Researcher: The target is ATP synthase subunit delta from Lactobacillaceae: MLDKITFAKRYSKALFEVLEEQNQVEDGYEELLSIKKVFDDNPGLGQALTDVSFPEDKKESLIKPLIDHSQVECIKNLLKVLLGSNNIDELTMIVEEFEHDYDEKNKIVHADAISVVPLSDEQKESLTKTFKDRVGANKVILNNKVDQSLIGGVVLKSSNVIYDGSIKTKIAQVKKLLLS

The starting minibinder is: NNVSKAMRNKIKIMAKWLIRIFAPDGDYEEILGFLKRFFGKLGVPKSVYVAIFRKALEKYEADQAAEEENN

Co-folded model of the target and the binder:
């Protein structure tokens, strides 16, 4: 468990730093998400590419369309190295760690708004702006979840914040204001 | 040698990436193995990709030393 997380964090950090130097972070991120979706939609692909009994030329044929489709050299390099080191099955975790690093760098916060009834688009925008300003984020991605057992109001929970007591205190203070 | 500027840049990007992955553990032979596999097959002379790797590694090590001094 710990070794897999350390592996993914090292690859994510290396990938992020090289992409930044090439001014390709956004393009690289988009390609990483597309590649992850291919592996998520085709679970046998990762297994075939890591199977030691599967011929190397066949593995190269399976990965070649992904490499050739890429417009970002660093993403091509990632795929080549993961295949060559028999670690293509770590790709999903590397992408997940990259998403985390991207959100942290860009001050993007994911939050759940739990309400008795669905929030309107205008209510979501207003809550997003208020929360963004209070936590100092550049962007808040709000997911509305309905819980009819609430007495009233809105409960705002952040899912992507590194555990920080000051952020918890701010969320509790907003909840108090909404109920008062 | 007659290796294009575009090809030298591709080698540089690959070397920078490999260094960040393998150099913390001292796995320099792994880096050279990948460079040989990816660029030796394309006819790039060993002297070229080794020189690019060595230059990138020197910069990486200098940057790491500067970061340690700032801690």
């Amino acid at each position: 468990m710990l070794d897999k997380i350390t592996f993914a964090k090292r690859y994510s950090k290396a990938l992020f730093e090289v992409l930044e130097e090439q001014n390709q972070v956004e393009d690289g991120y988009e390609e990483l998400l597309s590649i992850k979706k291919v592996f998520d939609d085709n679970p046998g692909l990762g297994q075939a590419l890591t199977d030691v009994s599967f011929p190397e030329d066949k593995k190269e044929s399976l990965i070649k369309p992904l490499i050739d489709h890429s417009q970002v050299e660093c993403i091509k390099n990632l795929l080549k190295v993961l295949l060559g080191s028999n670690n293509i099955d770590e790709l999903t975790m590397i992408v997940e760690e990259f998403e985390h690093d991207y959100d942290e760098k860009n001050k993007i916060v994911h939050a759940d708004a739990i309400s008795v009834v669905p929030l309107s688009d205008e209510q979501k925008e207003s809550l997003t702006k208020t929360f963004k300003d209070r936590v100092g984020a550049n962007k808040v991605i709000l997911n509305n979840k309905v819980d009819q057992s609430l007495i009233g109001g809105v409960v705002l929970k952040s899912s992507n914040v590194i555990y920080d007591g000051s952020i918890k205190t701010k969320i509790a203070q907003v909840k108090k204001l909404l109920l008062s | 040698n007659n290796v294009s500027k575009a090809m030298r840049n591709k080698i540089k990007i690959m070397a920078k990436w490999l260094i960040r992955i393998f150099a913390p553990d001292g796995d320099y032979e792994e880096i050279l193995g990948f460079l040989k596999r990816f660029f030796g097959k394309l006819g790039v002379p060993k002297s070229v990709y080794v020189a690019i790797f060595r230059k990138a590694l020197e910069k990486y090590e200098a940057d790491q030393a500067a970061e340690e001094e700032n801690n």

Modeller: All structures and binding outcomes here are computed predictions, not measurements.

Researcher: The first variant is Ile21→Tyr + Asp25→Trp, in binder helix 1. Ile21 rests against the target's Arg10, Tyr11 and Ala14, with a backbone hydrogen bond to Arg10, while Asp25 forms a salt bridge with that arginine. What happens?

Modeller: It ranks far lower than the start, which remains the current lead. No reliable binding arrangement emerges. The rings may be too bulky, but their effects can't be separated.

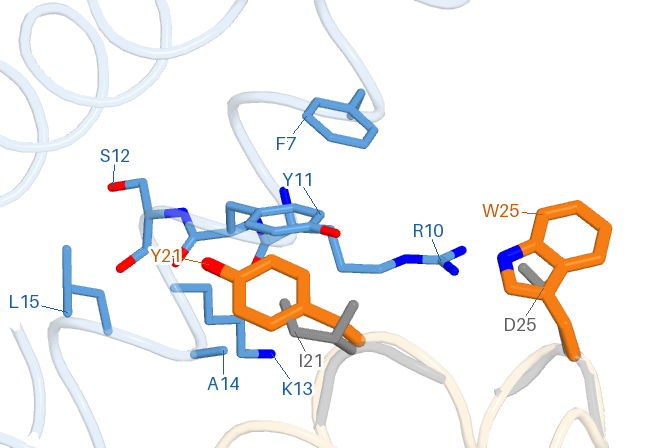
Ile21→Tyr + Asp25→Trp overlaid on the starting pose, with old side chains gray, new ones orange, and target residues including Arg10, Tyr11 and Ala14 blue. Dashes in these pictures mark polar contacts in a single prediction; the text counts only contacts that most of the models share.

Researcher: What about Phe39→Tyr + Asp63→Glu, in binder helices 2 and 3? Neither original residue touches the target consistently.

Modeller: The pair comes out ahead in the prediction and becomes the current lead. Tyr39 makes no lasting contact either, Glu63 sits near the target's like-charged Glu21, and binder Arg37 loses its salt bridge to Glu60. These contacts don't explain the gain.

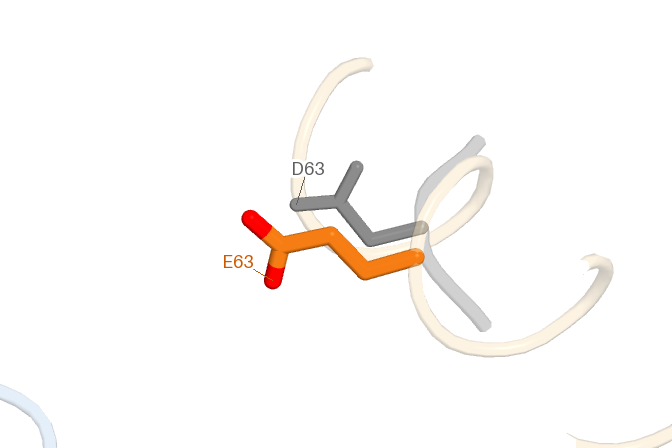
Asp63→Glu, with no target residue near enough to draw.

Researcher: And Ile21→Phe alone, where isoleucine meets the target's Arg10, Tyr11 and Ala14?

Modeller: That is predicted to weaken binding greatly, and the binder can't be placed with confidence. A rigid ring probably doesn't fit where the smaller, branched chain sits.

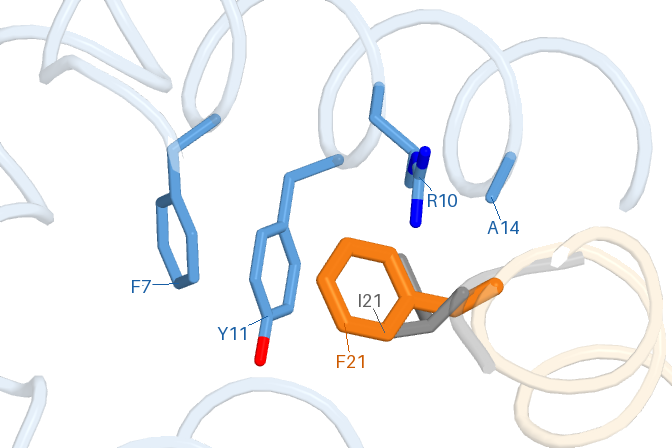
Ile21→Phe beside target Phe7, Arg10, Tyr11 and Ala14.

Researcher: How does Ile21→Trp fare against that same patch?

Modeller: It ranks far worse, again without a dependable pose, so Ile21 stays. Tryptophan is larger still, which fits the idea of limited room.

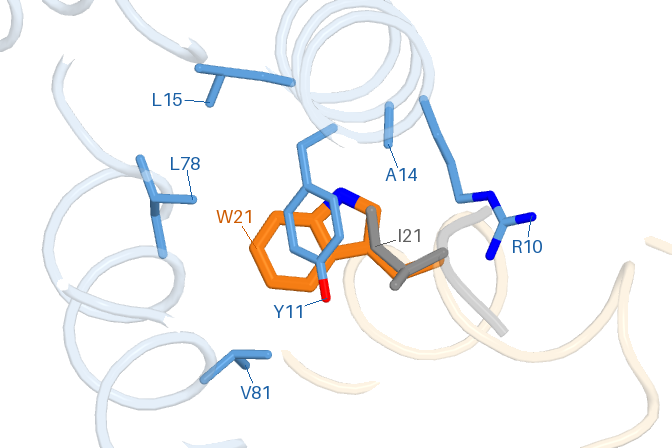
Ile21→Trp among target residues including Arg10, Tyr11 and Ala14.

Researcher: In binder helix 2, Arg37 forms a salt bridge with the target's Glu56. What does Arg37→Lys do?

Modeller: It ranks higher and is carried forward. Lys37 only grazes the target's Glu56 and Gly84, while binder Met14 gains contact with Val81. The shorter side chain may let the neighbouring nonpolar surfaces settle together.

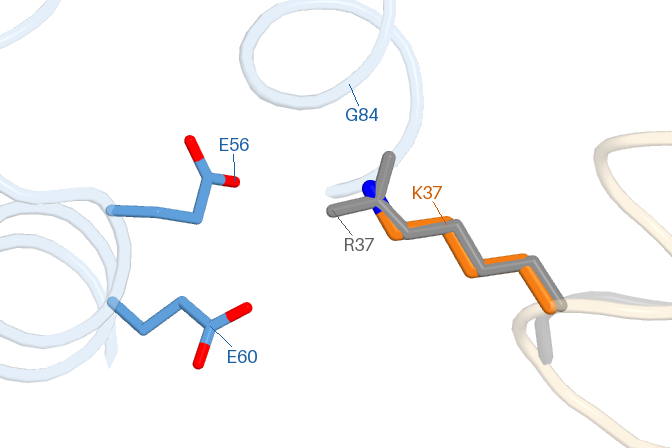
Arg37→Lys with target Glu56, Glu60 and Gly84.

Researcher: Trp17, in binder helix 1, lies against the target's Tyr11, Ala14, Leu15, Asn77 and Leu78. What about Trp17→Phe?

Modeller: This variant is expected to be a much stronger binder and becomes the current lead. Phe17 keeps those partners and adds Cys74 and Val81, which the binder's Ile13 and Phe38, respectively, now reach too. The smaller ring likely fits this largely hydrophobic pocket better, letting its neighbours close in.

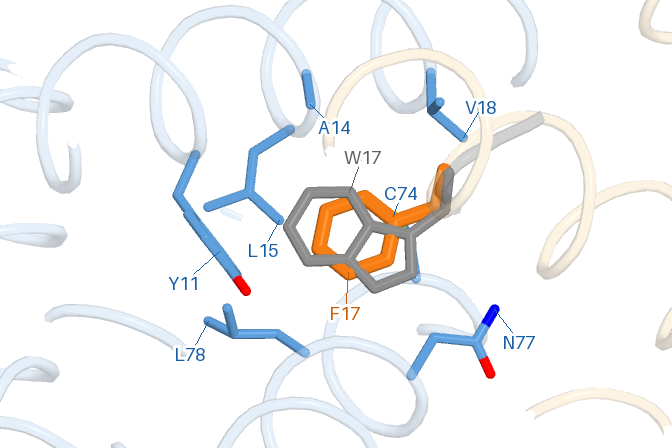
Trp17→Phe among target residues including Tyr11, Leu15, Cys74 and Leu78.

Researcher: Binder Lys10 leans on the target's Glu73. Does reversing the charge with Lys10→Glu matter?

Modeller: The ranking hardly moves, so Lys10 stays. Glu10 still touches Glu73 despite their like charges, suggesting that charge counts for little here.

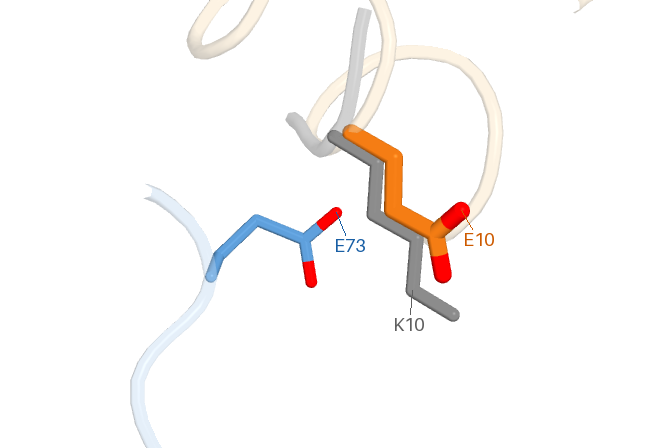
Lys10→Glu next to target Glu73.

Researcher: In the current lead, Ile21 touches the target's Tyr11 and keeps its backbone hydrogen bond to Arg10. How does Ile21→Leu compare?

Modeller: It ranks about level and isn't adopted. Leucine preserves the hydrogen bond and contacts the target's Arg10, Tyr11 and Ala14, though binder Phe17 loses Tyr11. An aliphatic chain of the same size seems acceptable.

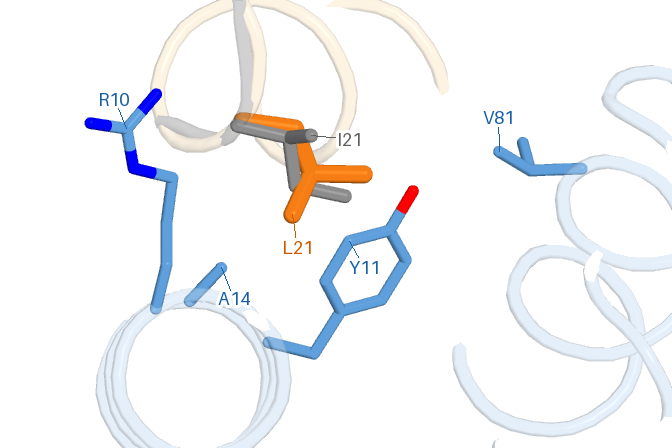
Ile21→Leu with target Arg10, Tyr11, Ala14 and Val81.

Researcher: Next is Arg20→Leu + Phe34→Lys. Arg20 lies along the target's Ala14 and Glu17, with salt bridges to Glu17 and Glu21. Phe34, in helix 2, covers the target's Val81, Gly84 and Ser85.

Modeller: Predicted binding is essentially unchanged, and the current lead stands. Leu20 keeps the packing without the salt bridges, and Lys34 just brushes Ser85. New contacts may compensate: binder Lys59 pairs with Glu21, and binder Lys16 and Phe17 reach the target's Val18.

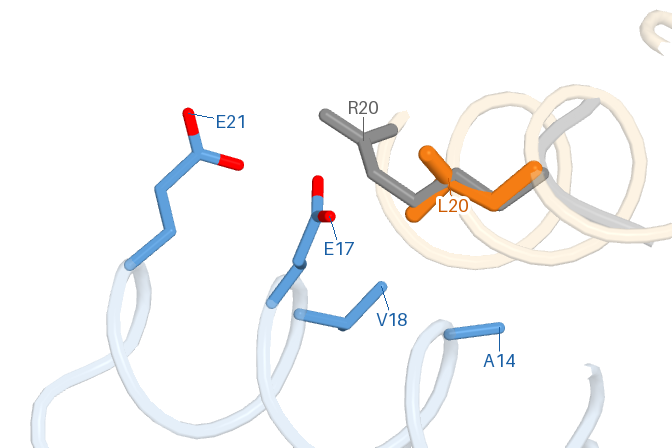
Arg20→Leu beside target Ala14, Glu17, Val18 and Glu21.

Researcher: What about Asp25→Ala, at the binder's salt bridge with target Arg10?

Modeller: It ranks much the same and isn't kept. Alanine scarcely reaches Arg10, and binder Ile21 loses its hydrogen bond but gains contact with the target's Ala14. The salt bridge appears dispensable.

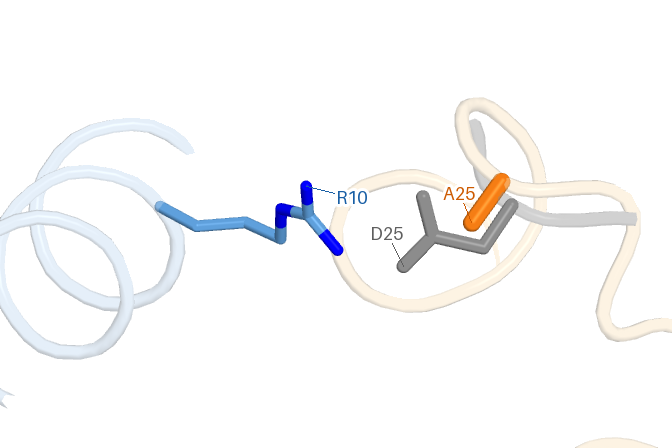
Asp25→Ala near target Arg10.

Researcher: And Asp25→Glu, lengthening the acid that pairs with that arginine?

Modeller: It comes out neither ahead nor behind, so Asp25 remains. Glutamate keeps the salt bridge and also lies against Arg10, but binder Ile21 loses its hydrogen bond. The extra reach apparently brings no net benefit.

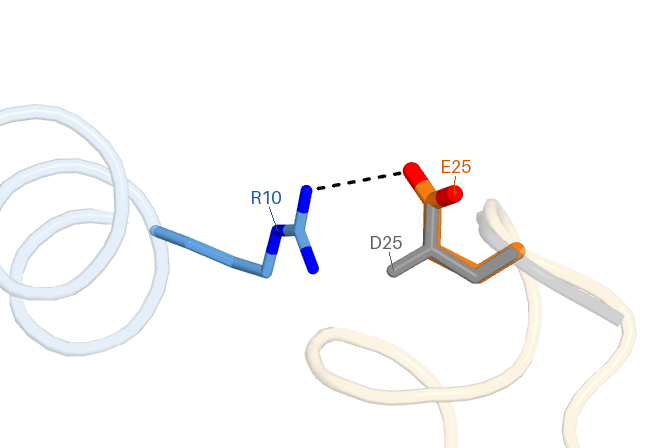
Asp25→Glu near target Arg10.

Researcher: Take Lys10→Tyr + Phe17→Tyr. Lys10 touches the target's Glu73, and Phe17 occupies the pocket that includes Leu15, Cys74, Leu78 and Val81.

Modeller: The pair falls far behind in the prediction and is dropped. It has no trustworthy pose. Burying a hydroxyl in a hydrophobic pocket could be costly, but neither mutation appears alone, so the cause is uncertain.

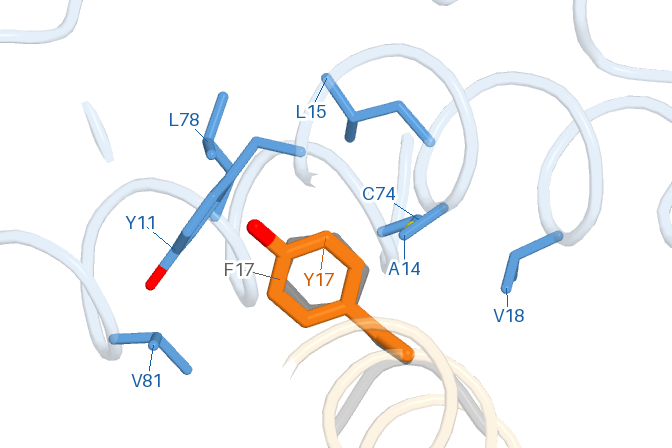
Phe17→Tyr overlaid on the current lead's pose, among target residues including Leu15, Cys74, Leu78 and Val81.

Researcher: What does Arg20→Glu do, given that arginine's salt bridges to the target's Glu17 and Glu21?

Modeller: It leaves the ranking about where it is, and Arg20 is retained. Glu20 still lies against Ala14 and Glu17, and now pairs with the target's Lys13. That may offset both the nearby like charge and the loss of salt bridges, including binder Lys16's with Glu21.

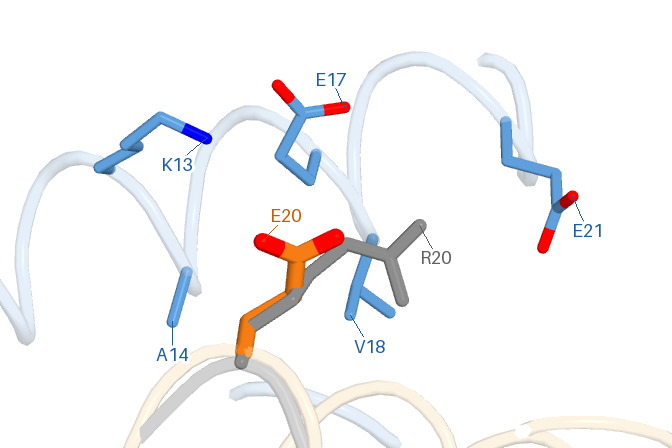
Arg20→Glu with target Lys13, Ala14, Glu17, Val18 and Glu21.

Researcher: How about Asp25→Tyr, putting a ring in place of the acid paired with target Arg10?

Modeller: It roughly ties with the current lead, which stays. Tyrosine rests against Arg10 without a salt bridge, so this position seems to accept varied chemistry.

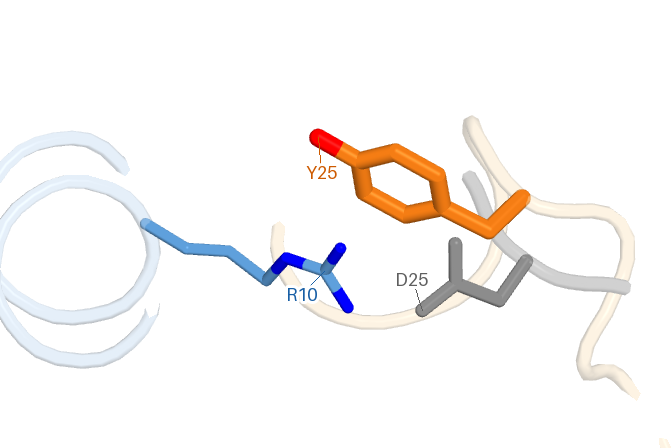
Asp25→Tyr near target Arg10.

Researcher: And Lys10→Leu + Arg20→Ser? The lysine contacts the target's Glu73, and the arginine its Ala14, Glu17 and Glu21.

Modeller: This is expected to be a much weaker binder and is set aside. Leu10 still meets Glu73, while Ser20 touches Ala14 and hydrogen-bonds to Glu17. Serine may be too short to pack along Glu17 as arginine, leucine and glutamate do, but Leu10 could also be responsible.

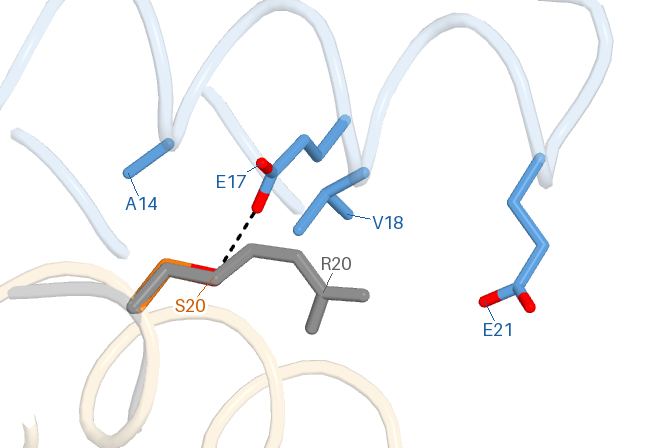
Arg20→Ser beside target Ala14, Glu17, Val18 and Glu21.

Researcher: Binder Pro24 sits against the target's Arg10. What follows from Pro24→Asp?

Modeller: There is no real change in rank, so proline stays. Asp24 finds no consistent target partner, suggesting that the proline contact contributes little.

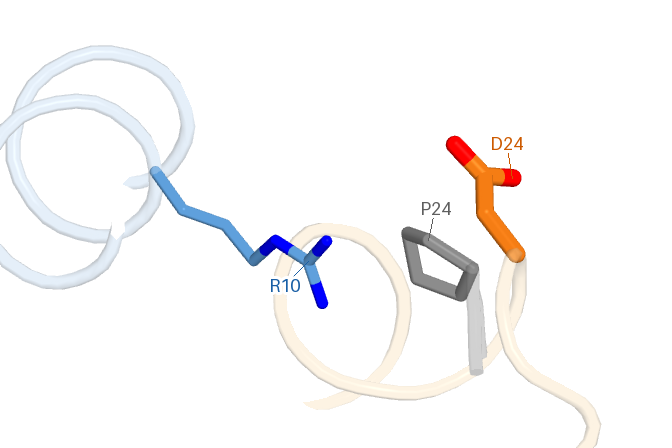
Pro24→Asp near target Arg10.

Researcher: Which design ranks best overall?

Modeller: The one carrying Trp17→Phe + Arg37→Lys + Phe39→Tyr + Asp63→Glu, which ranks far better than the start: NNVSKAMRNKIKIMAKFLIRIFAPDGDYEEILGFLKKFYGKLGVPKSVYVAIFRKALEKYEAEQAAEEENN

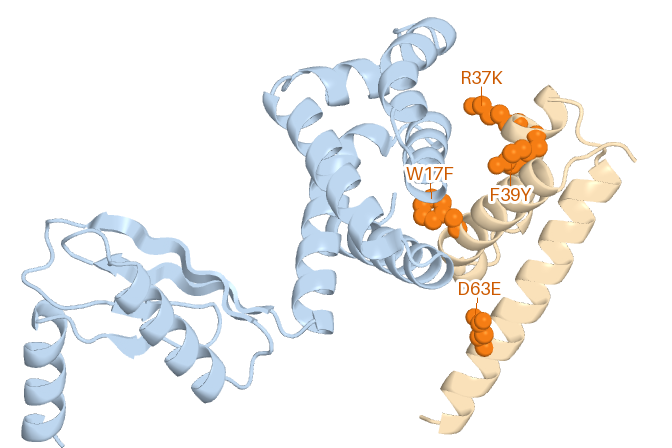
The final complex, with the target pale blue, the binder pale orange and side chains that differ from the start as orange spheres.

Researcher: What does this target want from a binder?

Modeller: The predictions favor a closely fitted hydrophobic core. Binder position 17 does best with phenylalanine, in the target pocket around Tyr11, Leu15, Cys74, Leu78 and Val81. Position 21 suits isoleucine or leucine. The binder's Ile13, Met14, Leu18 and Phe38 add surrounding packing, though none is varied here, and lysine is preferred to arginine at 37.

Individual charge pairs seem less important. Binder position 10 accepts either charge, 25 takes an acid, alanine or tyrosine, and 20 may mainly need enough length to lie along the target's Glu17.

The predictions argue against aromatic rings at 21 and the extra bulk of tryptophan at 17. Tyrosine at 17 and serine at 20 also deserve caution, though each is seen only alongside a mutation at position 10.